# Reading a nanobody interface, one side chain at a time

The target is a core-binding (CB) domain-containing protein.

Target sequence: MNLEMIEQEIASTFDTYEISVEKRIRYISGMKHFAEYLHKNNLELDEVEESVIQDYTNELKSYGYPDLFINNNLKAVRKYFSYPKNHLNF

Starting nanobody, numbered sequentially along the chain: QVQLVESGGGLVQPGGSLRLSCAASRSTSKILEMGWYRQAPGKERESVASHSFLGEIKYADSVKGRFTISRDNAKNTVYLQMNSLKPEDTAVYYCTTFGLRTRELSWGQGTQVTVSS

The two are predicted to dock like this:
């Protein structure tokens, strides 16, 4: 799957979440940033593990990104790989 | 397409313990979240415990301190250790999964847990 298709999938996935418009925009942006990292490193979404997220974090630190930016992007990544909370209430 | 195989239910006295298991069939896609829901007679289904692929664990307040969820990612299997069981824990317990690509919940057939003296 090419990068454009993955980015569209990310946007459509977050559209199904019950989150604020502000959070949705930030999560889409943060997860697209992570998808570009995966593409650059020839990694698929199915290959993501905690070590991949740690390596991504270390790369962002090495480029000098502020902690706030890094933490926001990590929140987006972890939200993408989480279970929508609203299903818990049946 | 995930198939779920549940085991470990049964009849137990108050204060007893049971251990539920649920194995997911082989999948070409990563399973993000595995967990347990239950439905008692006359009540709506409720979430009991969940375990994400990245290690986040959640419990219903009613089971905190008594139930422990664990997960084996290599086997796509989730476990629920239920200790200090009470009559109000009586329910059908369902294993559930949420897949990375499908973005859909899957449920098992359920296993009956009955806590009665």
């Amino acid at each position: 799957m090419n990068l454009e298709m993955i980015e569209q999938e990310i946007a459509s996935t977050f559209d199904t979440y019950e989150i604020s418009v502000e959070k949705r925009i930030r999560y889409i942006s943060g997860m697209k940033h992570f998808a570009e990292y995966l593409h650059k490193n020839n990694l698929e979404l199915d290959e993501v593990e905690e070590s991949v997220i740690q390596d991504y974090t270390n790369e962002l630190k090495s480029y000098g990104y502020p902690d706030l930016f890094i933490n926001n992007n990590l929140k987006a990544v972890r939200k993408y790989f989480s279970y929508p909370k609203n299903h818990l209430n049946f | 397409q995930v198939q779920l195989v549940e085991s470990g239910g049964g009849l137990v006295q108050p204060g007893g313990s049971l251990r539920l298991s649920c194995a997911a069939s082989r999948s070409t896609s990563k399973i993000l979240e595995m967990g347990w829901y239950r439905q008692a007679p006359g009540k709506e289904r409720e979430s009991v415990a969940s375990h994400s692929f990245l290690g986040e664990i959640k419990y219903a307040d009613s089971v905190k301190g008594r139930f422990t969820i664990s997960r084996d990612n290599a086997k796509n299997t989730v476990y629920l250790q239920m200790n200090s069981l009470k009559p109000e824990d009586t329910a059908v317990y369902y294993c559930t999964t949420f897949g990375l690509r499908t973005r859909e919940l899957s449920w098992g057939q359920g296993t009956q847990v009955t806590v009665s003296s």

Every structure and binding outcome here is a computed prediction, and nothing has been measured.

## 1. Lys30 in CDR1

Q: Does histidine in place of Lys30 leave the binder better or worse in predicted binding than the starting design, our incumbent?

A: Worse. Lys30 lies against the target's Asp46 and hydrogen-bonds to its backbone, whereas the mutant cannot be placed reliably. Histidine, shorter and mostly neutral, probably suits this acidic spot less well.

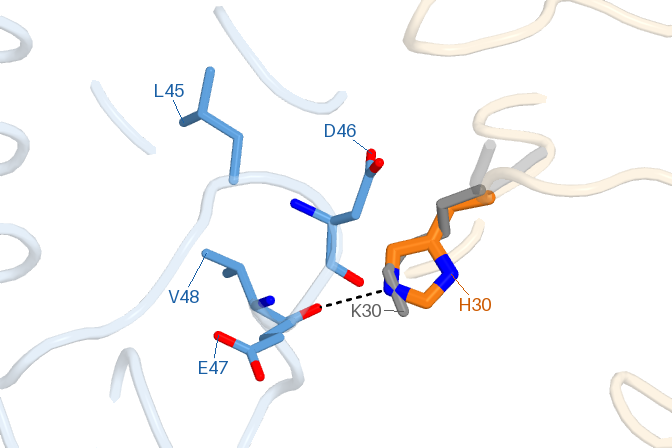
Histidine in place of Lys30 near the target's Asp46, with the old side chain gray, the new one orange and target residues blue. Dashes in these pictures mark polar contacts in a single prediction; the text counts only contacts that most of the models share.

## 2. Leu32 in CDR1

Q: Is predicted binding diminished with arginine in place of Leu32?

A: Yes, diminished. Leu32 rests on the target's helical Phe81, and with arginine the binding geometry becomes uncertain. A long, charged side chain is likely a poor substitute for a compact hydrocarbon against that ring.

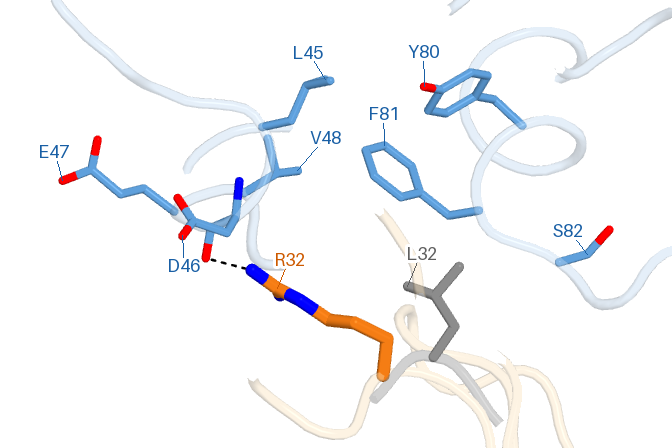
Arginine in place of Leu32, near the target's Tyr80, Phe81 and Ser82.

## 3. Leu100 in CDR3

Q: Asparagine in place of Leu100 would impair recognition of the target. True?

A: True, as predicted. Leu100 nestles against the target's Leu45, Asp46 and Phe81, while the mutant finds no dependable fit. The polar amide presumably cannot cover this largely oily patch as leucine does.

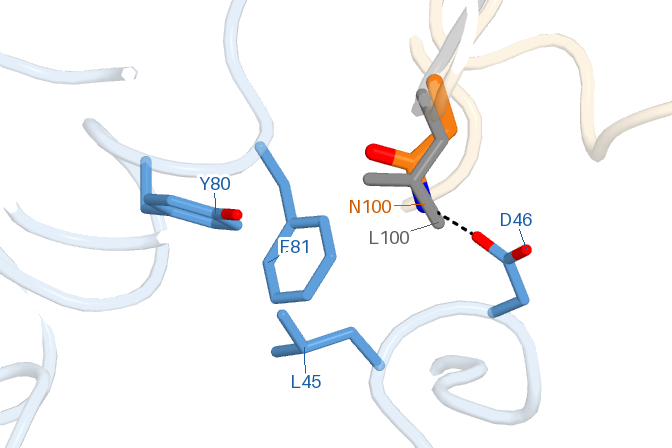
Asparagine in place of Leu100, with the target's Leu45, Asp46, Tyr80 and Phe81.

## 4. Lys58 in CDR2

Q: Would ordering phenylalanine in place of Lys58 give us a better binder?

A: No, we expect a worse one. Lys58 has no steady contact with the target, yet the modelled complex becomes unreliable once it is replaced. The contacts do not explain this.

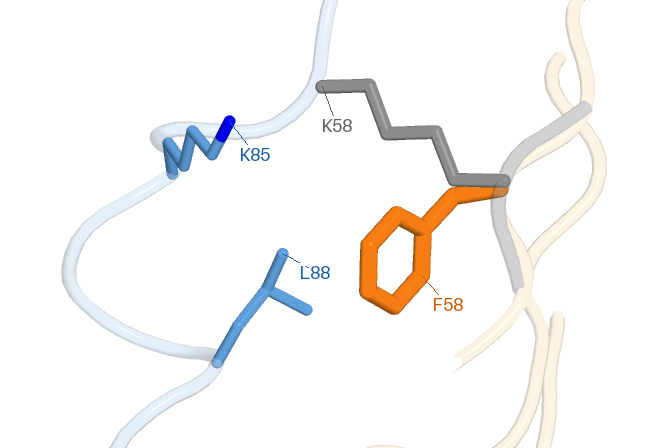
Phenylalanine in place of Lys58, laid onto the incumbent's pose near the target's Lys85 and Leu88.

## 5. Arg101 in CDR3

Q: How does the mutant with leucine in place of Arg101 compare with the incumbent in predicted affinity?

A: It falls short. Arg101 forms a salt bridge with the target's Glu9, which leucine cannot do, and no clear binding mode emerges. Losing the positive charge is a plausible cause.

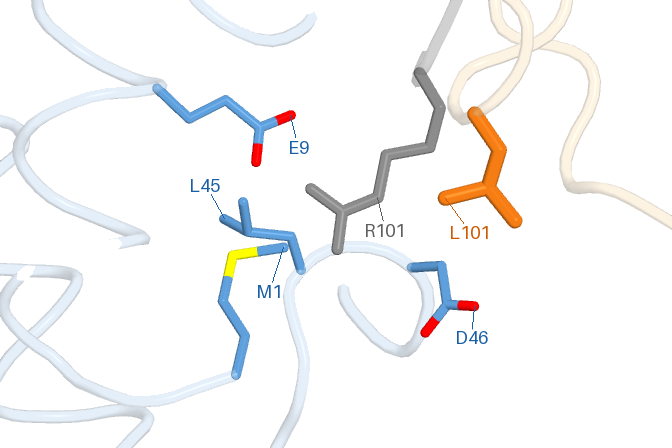
Leucine in place of Arg101, with the target's Glu9, Leu45 and Asp46.

## 6. Arg103 in CDR3

Q: Does glutamine in place of Arg103 improve recognition?

A: No, predicted recognition worsens. Arg103 lies along the target's Thr13 and Tyr80, hydrogen-bonding to Tyr17 and the Tyr80 backbone. The mutant's placement is uncertain. Glutamine can donate hydrogen bonds too, but may lack the necessary reach.

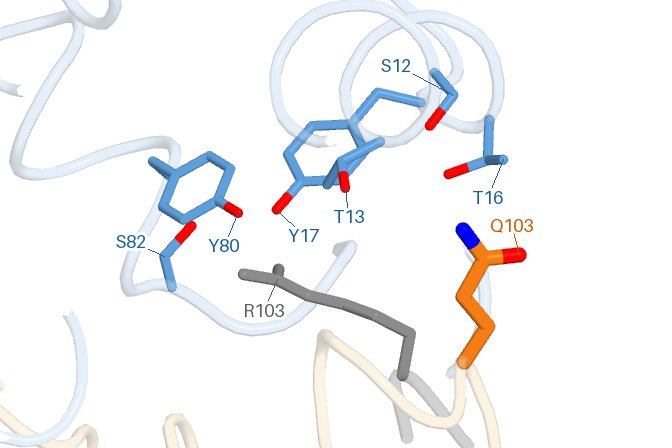
Glutamine in place of Arg103, laid onto the incumbent's pose near the target's Thr13, Tyr17 and Tyr80.

## 7. Phe53 in CDR2

Q: Does valine in place of Phe53 leave predicted binding better or worse?

A: Far better, and this mutant becomes the incumbent. Phe53 leans on the target's Glu49, whereas valine meets Phe81. Next door, the binder's Leu54 gains contact with the target's Glu49, Arg78 and Phe81, suggesting that removing the bulky ring lets CDR2 settle closer. The gain comes even though the binder's Leu100 leaves Phe81 and its Arg101 loses the bridge to Glu9.

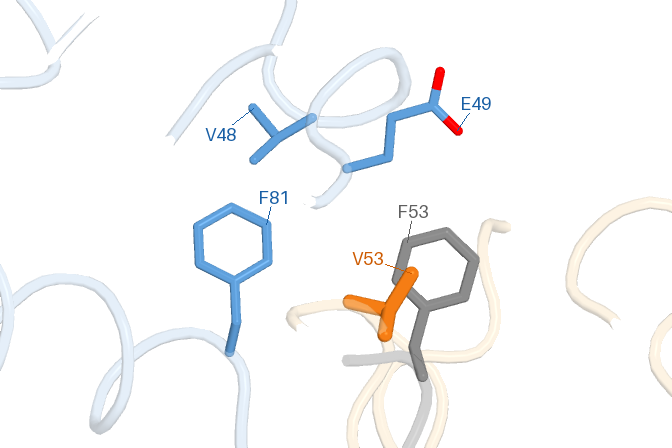
Valine in place of Phe53, with the target's Val48, Glu49 and Phe81.

## 8. Leu54 in CDR2

Q: Is predicted binding diminished with lysine in place of Leu54?

A: Yes, greatly. Leu54 now sits among the target's Glu49, Ile53, Val77, Arg78 and Phe81, with its backbone hydrogen-bonded to Arg78. The lysine mutant has no trustworthy placement. It probably loses leucine's snug, branched fit while bringing charge into a mostly nonpolar pocket.

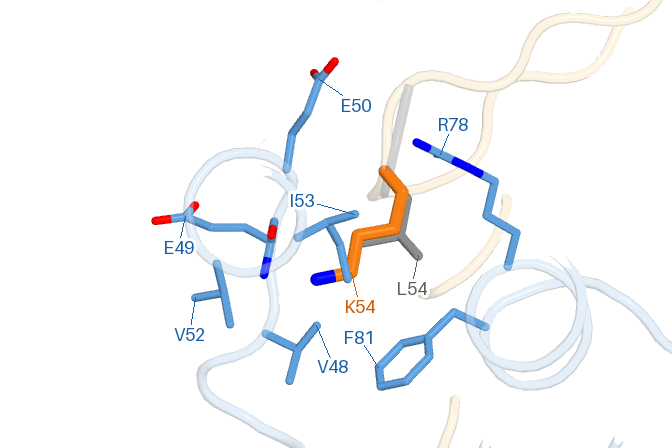
Lysine in place of Leu54, laid onto the incumbent's pose near the target's Glu49, Ile53, Arg78 and Phe81.

## 9. Leu100 in CDR3

Q: Alanine in place of Leu100 would impair recognition. True?

A: True, and the predicted loss is large. The incumbent's Leu100 covers the target's Leu45 and Asp46, and with alanine the complex is poorly defined. Taken with the asparagine mutant, this suggests the position needs both nonpolar character and enough bulk.

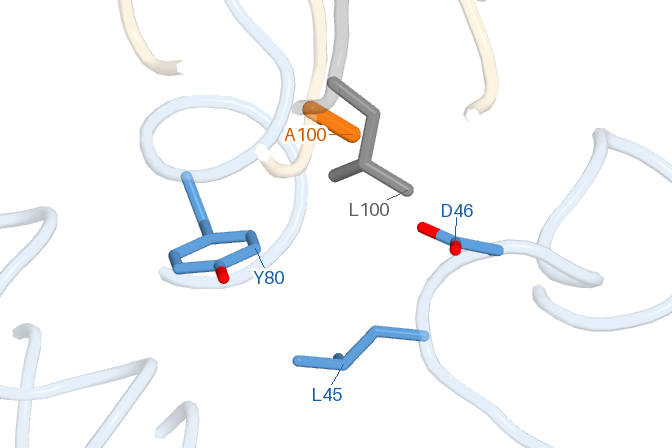
Alanine in place of Leu100, with the target's Leu45, Asp46 and Tyr80.

## 10. Leu54 in CDR2

Q: Would ordering methionine in place of Leu54 give us a better binder?

A: No, a far worse one by prediction. Methionine keeps the target's Ile53 and Phe81 but loses Glu49, Val77 and Arg78, backbone hydrogen bond included.

Elsewhere, the binder's Leu100 regains Phe81, and its Arg101 bridges to Glu9 again and touches Asp46. Its Lys30, Phe98 and Arg103 no longer rest on the target's Asp46, Ser82 and Tyr80, respectively. Methionine and lysine are both unbranched, so leucine's shape seems to matter as well as its hydrophobicity.

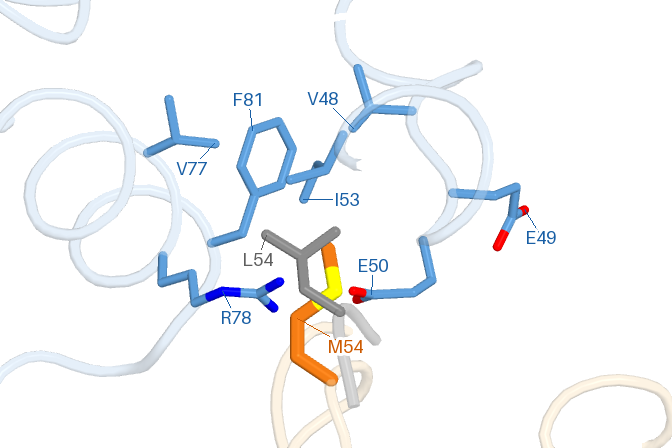
Methionine in place of Leu54, with the target's Glu49, Ile53, Val77, Arg78 and Phe81.

## 11. Phe98 in CDR3

Q: How does tyrosine in place of Phe98 compare with the incumbent in predicted affinity?

A: It outperforms the incumbent and replaces it. Either ring lies against the target's Ser82, Tyr83 and Pro84 loop. The binder's Lys30 and Val53 gain contact with the target's Glu49, while its Arg103 loses the hydrogen bond to Tyr17. The added hydroxyl shows no bond of its own, so the benefit may come from a small shift in seating.

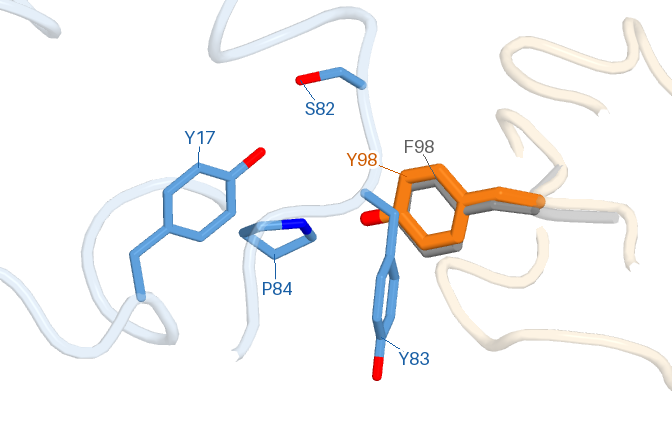
Tyrosine in place of Phe98, with the target's Ser82, Tyr83 and Pro84.

## 12. Leu32 in CDR1

Q: Does isoleucine in place of Leu32 improve recognition?

A: Yes, predicted recognition improves, and this change is carried forward too. Isoleucine keeps the contact with the target's Phe81. The binder's Leu100 returns to that ring, and its framework Ser47 gains a hydrogen bond to the target's Asn86. Branching nearer the backbone, at the same size, may let the surrounding residues fit better.

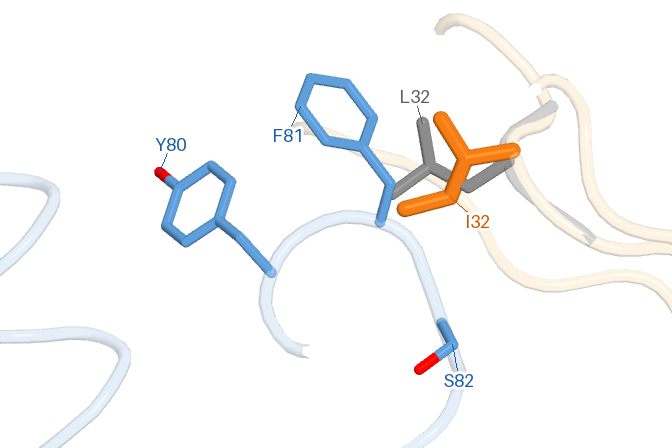
Isoleucine in place of Leu32, with the target's Tyr80, Phe81 and Ser82.

## 13. Ile32 in CDR1

Q: Does tryptophan in place of Ile32 leave predicted binding better or worse?

A: Far worse. Isoleucine sits against the target's Phe81, but tryptophan yields no convincing arrangement of the two proteins. Together with the arginine result, this suggests room for only a compact nonpolar side chain.

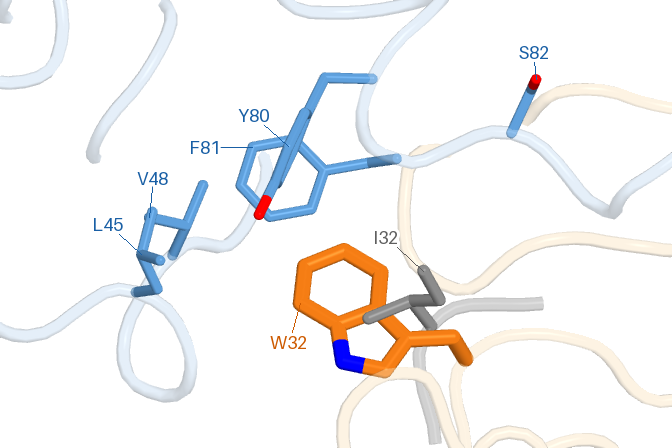
Tryptophan in place of Ile32, with the target's Leu45, Val48, Tyr80 and Phe81.

## 14. Arg103 in CDR3

Q: Is predicted binding diminished with tryptophan in place of Arg103?

A: Yes, sharply. Arg103 still touches the target's Thr13 and Tyr80 and hydrogen-bonds to the Tyr80 backbone, while the mutant cannot be positioned with confidence. Neither a rigid ring nor the shorter glutamine seems able to stand in for a long, flexible chain with a charged tip.

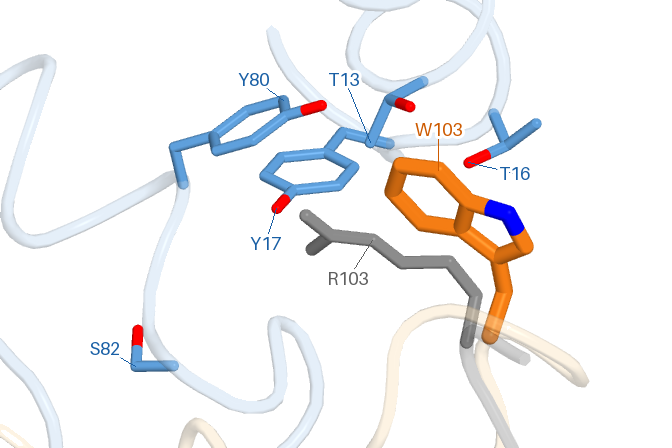
Tryptophan in place of Arg103, laid onto the incumbent's pose near the target's Thr13, Tyr17 and Tyr80.

## 15. Tyr98 in CDR3

Q: Methionine in place of Tyr98 would impair recognition. True?

A: True, with a large predicted loss. Methionine touches the same target residues, Ser82, Tyr83 and Pro84. However, the binder's Glu33 loses contact with Ser82, and its Ser47 loses the hydrogen bond to Asn86. A flat ring may support this target loop in a way that a flexible chain cannot.

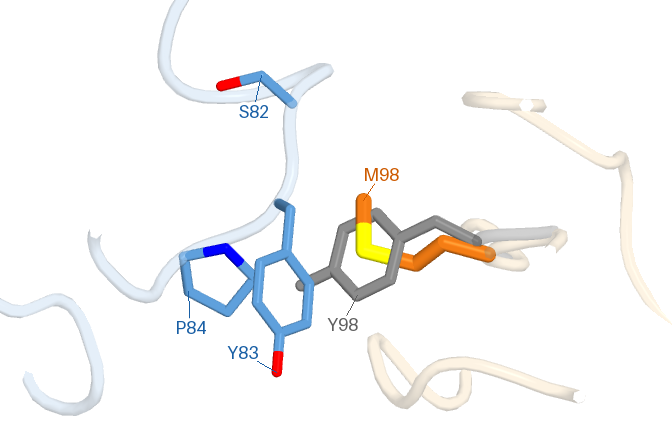
Methionine in place of Tyr98, with the target's Ser82, Tyr83 and Pro84.

## 16. Tyr59 in CDR2

Q: Would ordering lysine in place of Tyr59 give us a better binder?

A: No, we expect a roughly equivalent one, so the incumbent stays. Tyr59 only grazes the target's Leu88. Lys59 makes a backbone-to-backbone hydrogen bond with the target's Asn89, which needs no particular side chain and brings no evident advantage.

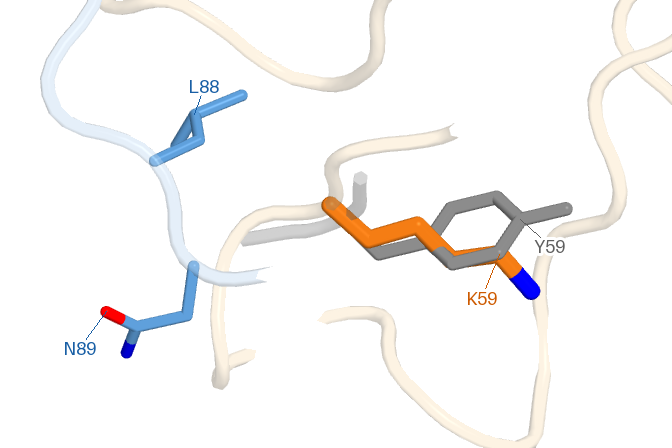
Lysine in place of Tyr59, with the target's Leu88 and Asn89.

## 17. Leu105 in CDR3

Q: How does tryptophan in place of Leu105 compare with the incumbent in predicted affinity?

A: It falls short. Leucine touches the target's Tyr83, and tryptophan extends to His87 and Leu88 as well. The binder's Ser47 and Ser50 reach the target's Phe90, and Ser47 hydrogen-bonds to the Asn89 backbone.

In exchange, Ser47 loses its bond to Asn86, and the binder's Glu33 loses both Ser82 and its hydrogen bond to the Tyr83 backbone. The larger ring appears to rearrange the target's tail at the expense of more useful interactions.

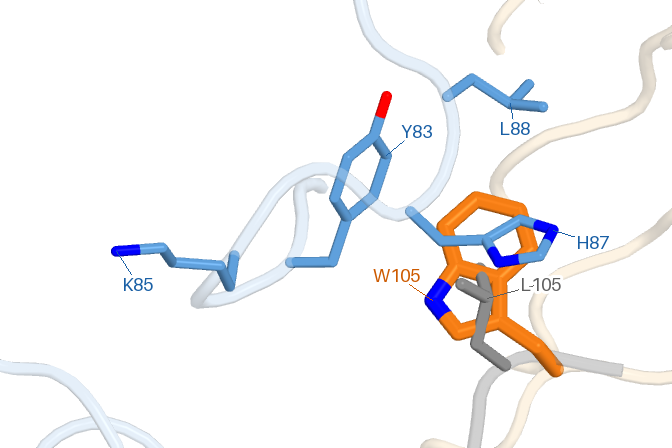
Tryptophan in place of Leu105, with the target's Tyr83, Lys85, His87 and Leu88.

## What this target wants from a binder

The best design carries valine in place of Phe53, tyrosine in place of Phe98 and isoleucine in place of Leu32. Its interface is modelled with confidence, and its predicted binding is far better than the starting design's.

Final sequence: QVQLVESGGGLVQPGGSLRLSCAASRSTSKIIEMGWYRQAPGKERESVASHSVLGEIKYADSVKGRFTISRDNAKNTVYLQMNSLKPEDTAVYYCTTYGLRTRELSWGQGTQVTVSS

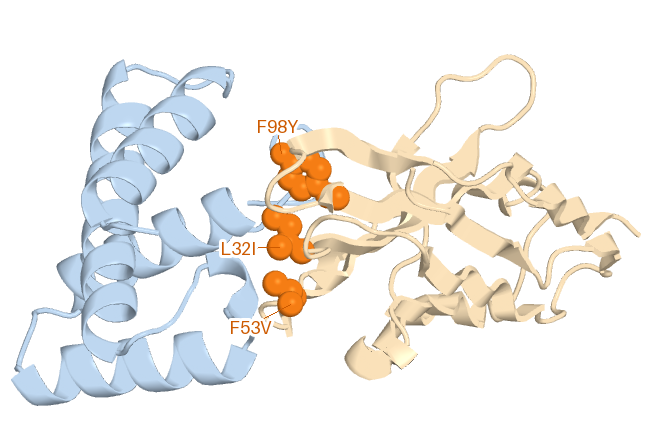
The final complex, with the target pale blue, the binder pale orange and the changed side chains as orange spheres.

The predictions favor branched, nonpolar side chains around the target's Phe81 and the neighbouring helical surface. The binder's Ile32 rests on that ring, Leu100 extends from it to Leu45, and Leu54 fills the pocket by Ile53, Val77 and Arg78, with the small Val53 apparently making room. Against the target's Ser82 to Pro84 loop, they favor an aromatic residue at binder position 98, preferably tyrosine.

Around this core, they favor keeping the binder's positive charges. In the final model, Lys30 pairs with the target's Glu49, Arg101 pairs with Asp46, and Arg103 reaches the Tyr80 backbone. The hydrogen bonds from the binder's Glu33 and Ser47 to the target's Tyr83 backbone and Asn86 also seem worth preserving. Lys58, which ends up touching the target's Leu88, is preferred over phenylalanine, while position 59 tolerates tyrosine or lysine.

The predictions disfavor bulky rings at binder positions 32, 53, 103 and 105, charge at 32 or 54, and a small or polar residue at 100. Even a mild-looking methionine fares poorly at 54 and 98, so shape appears to count for as much as chemical class.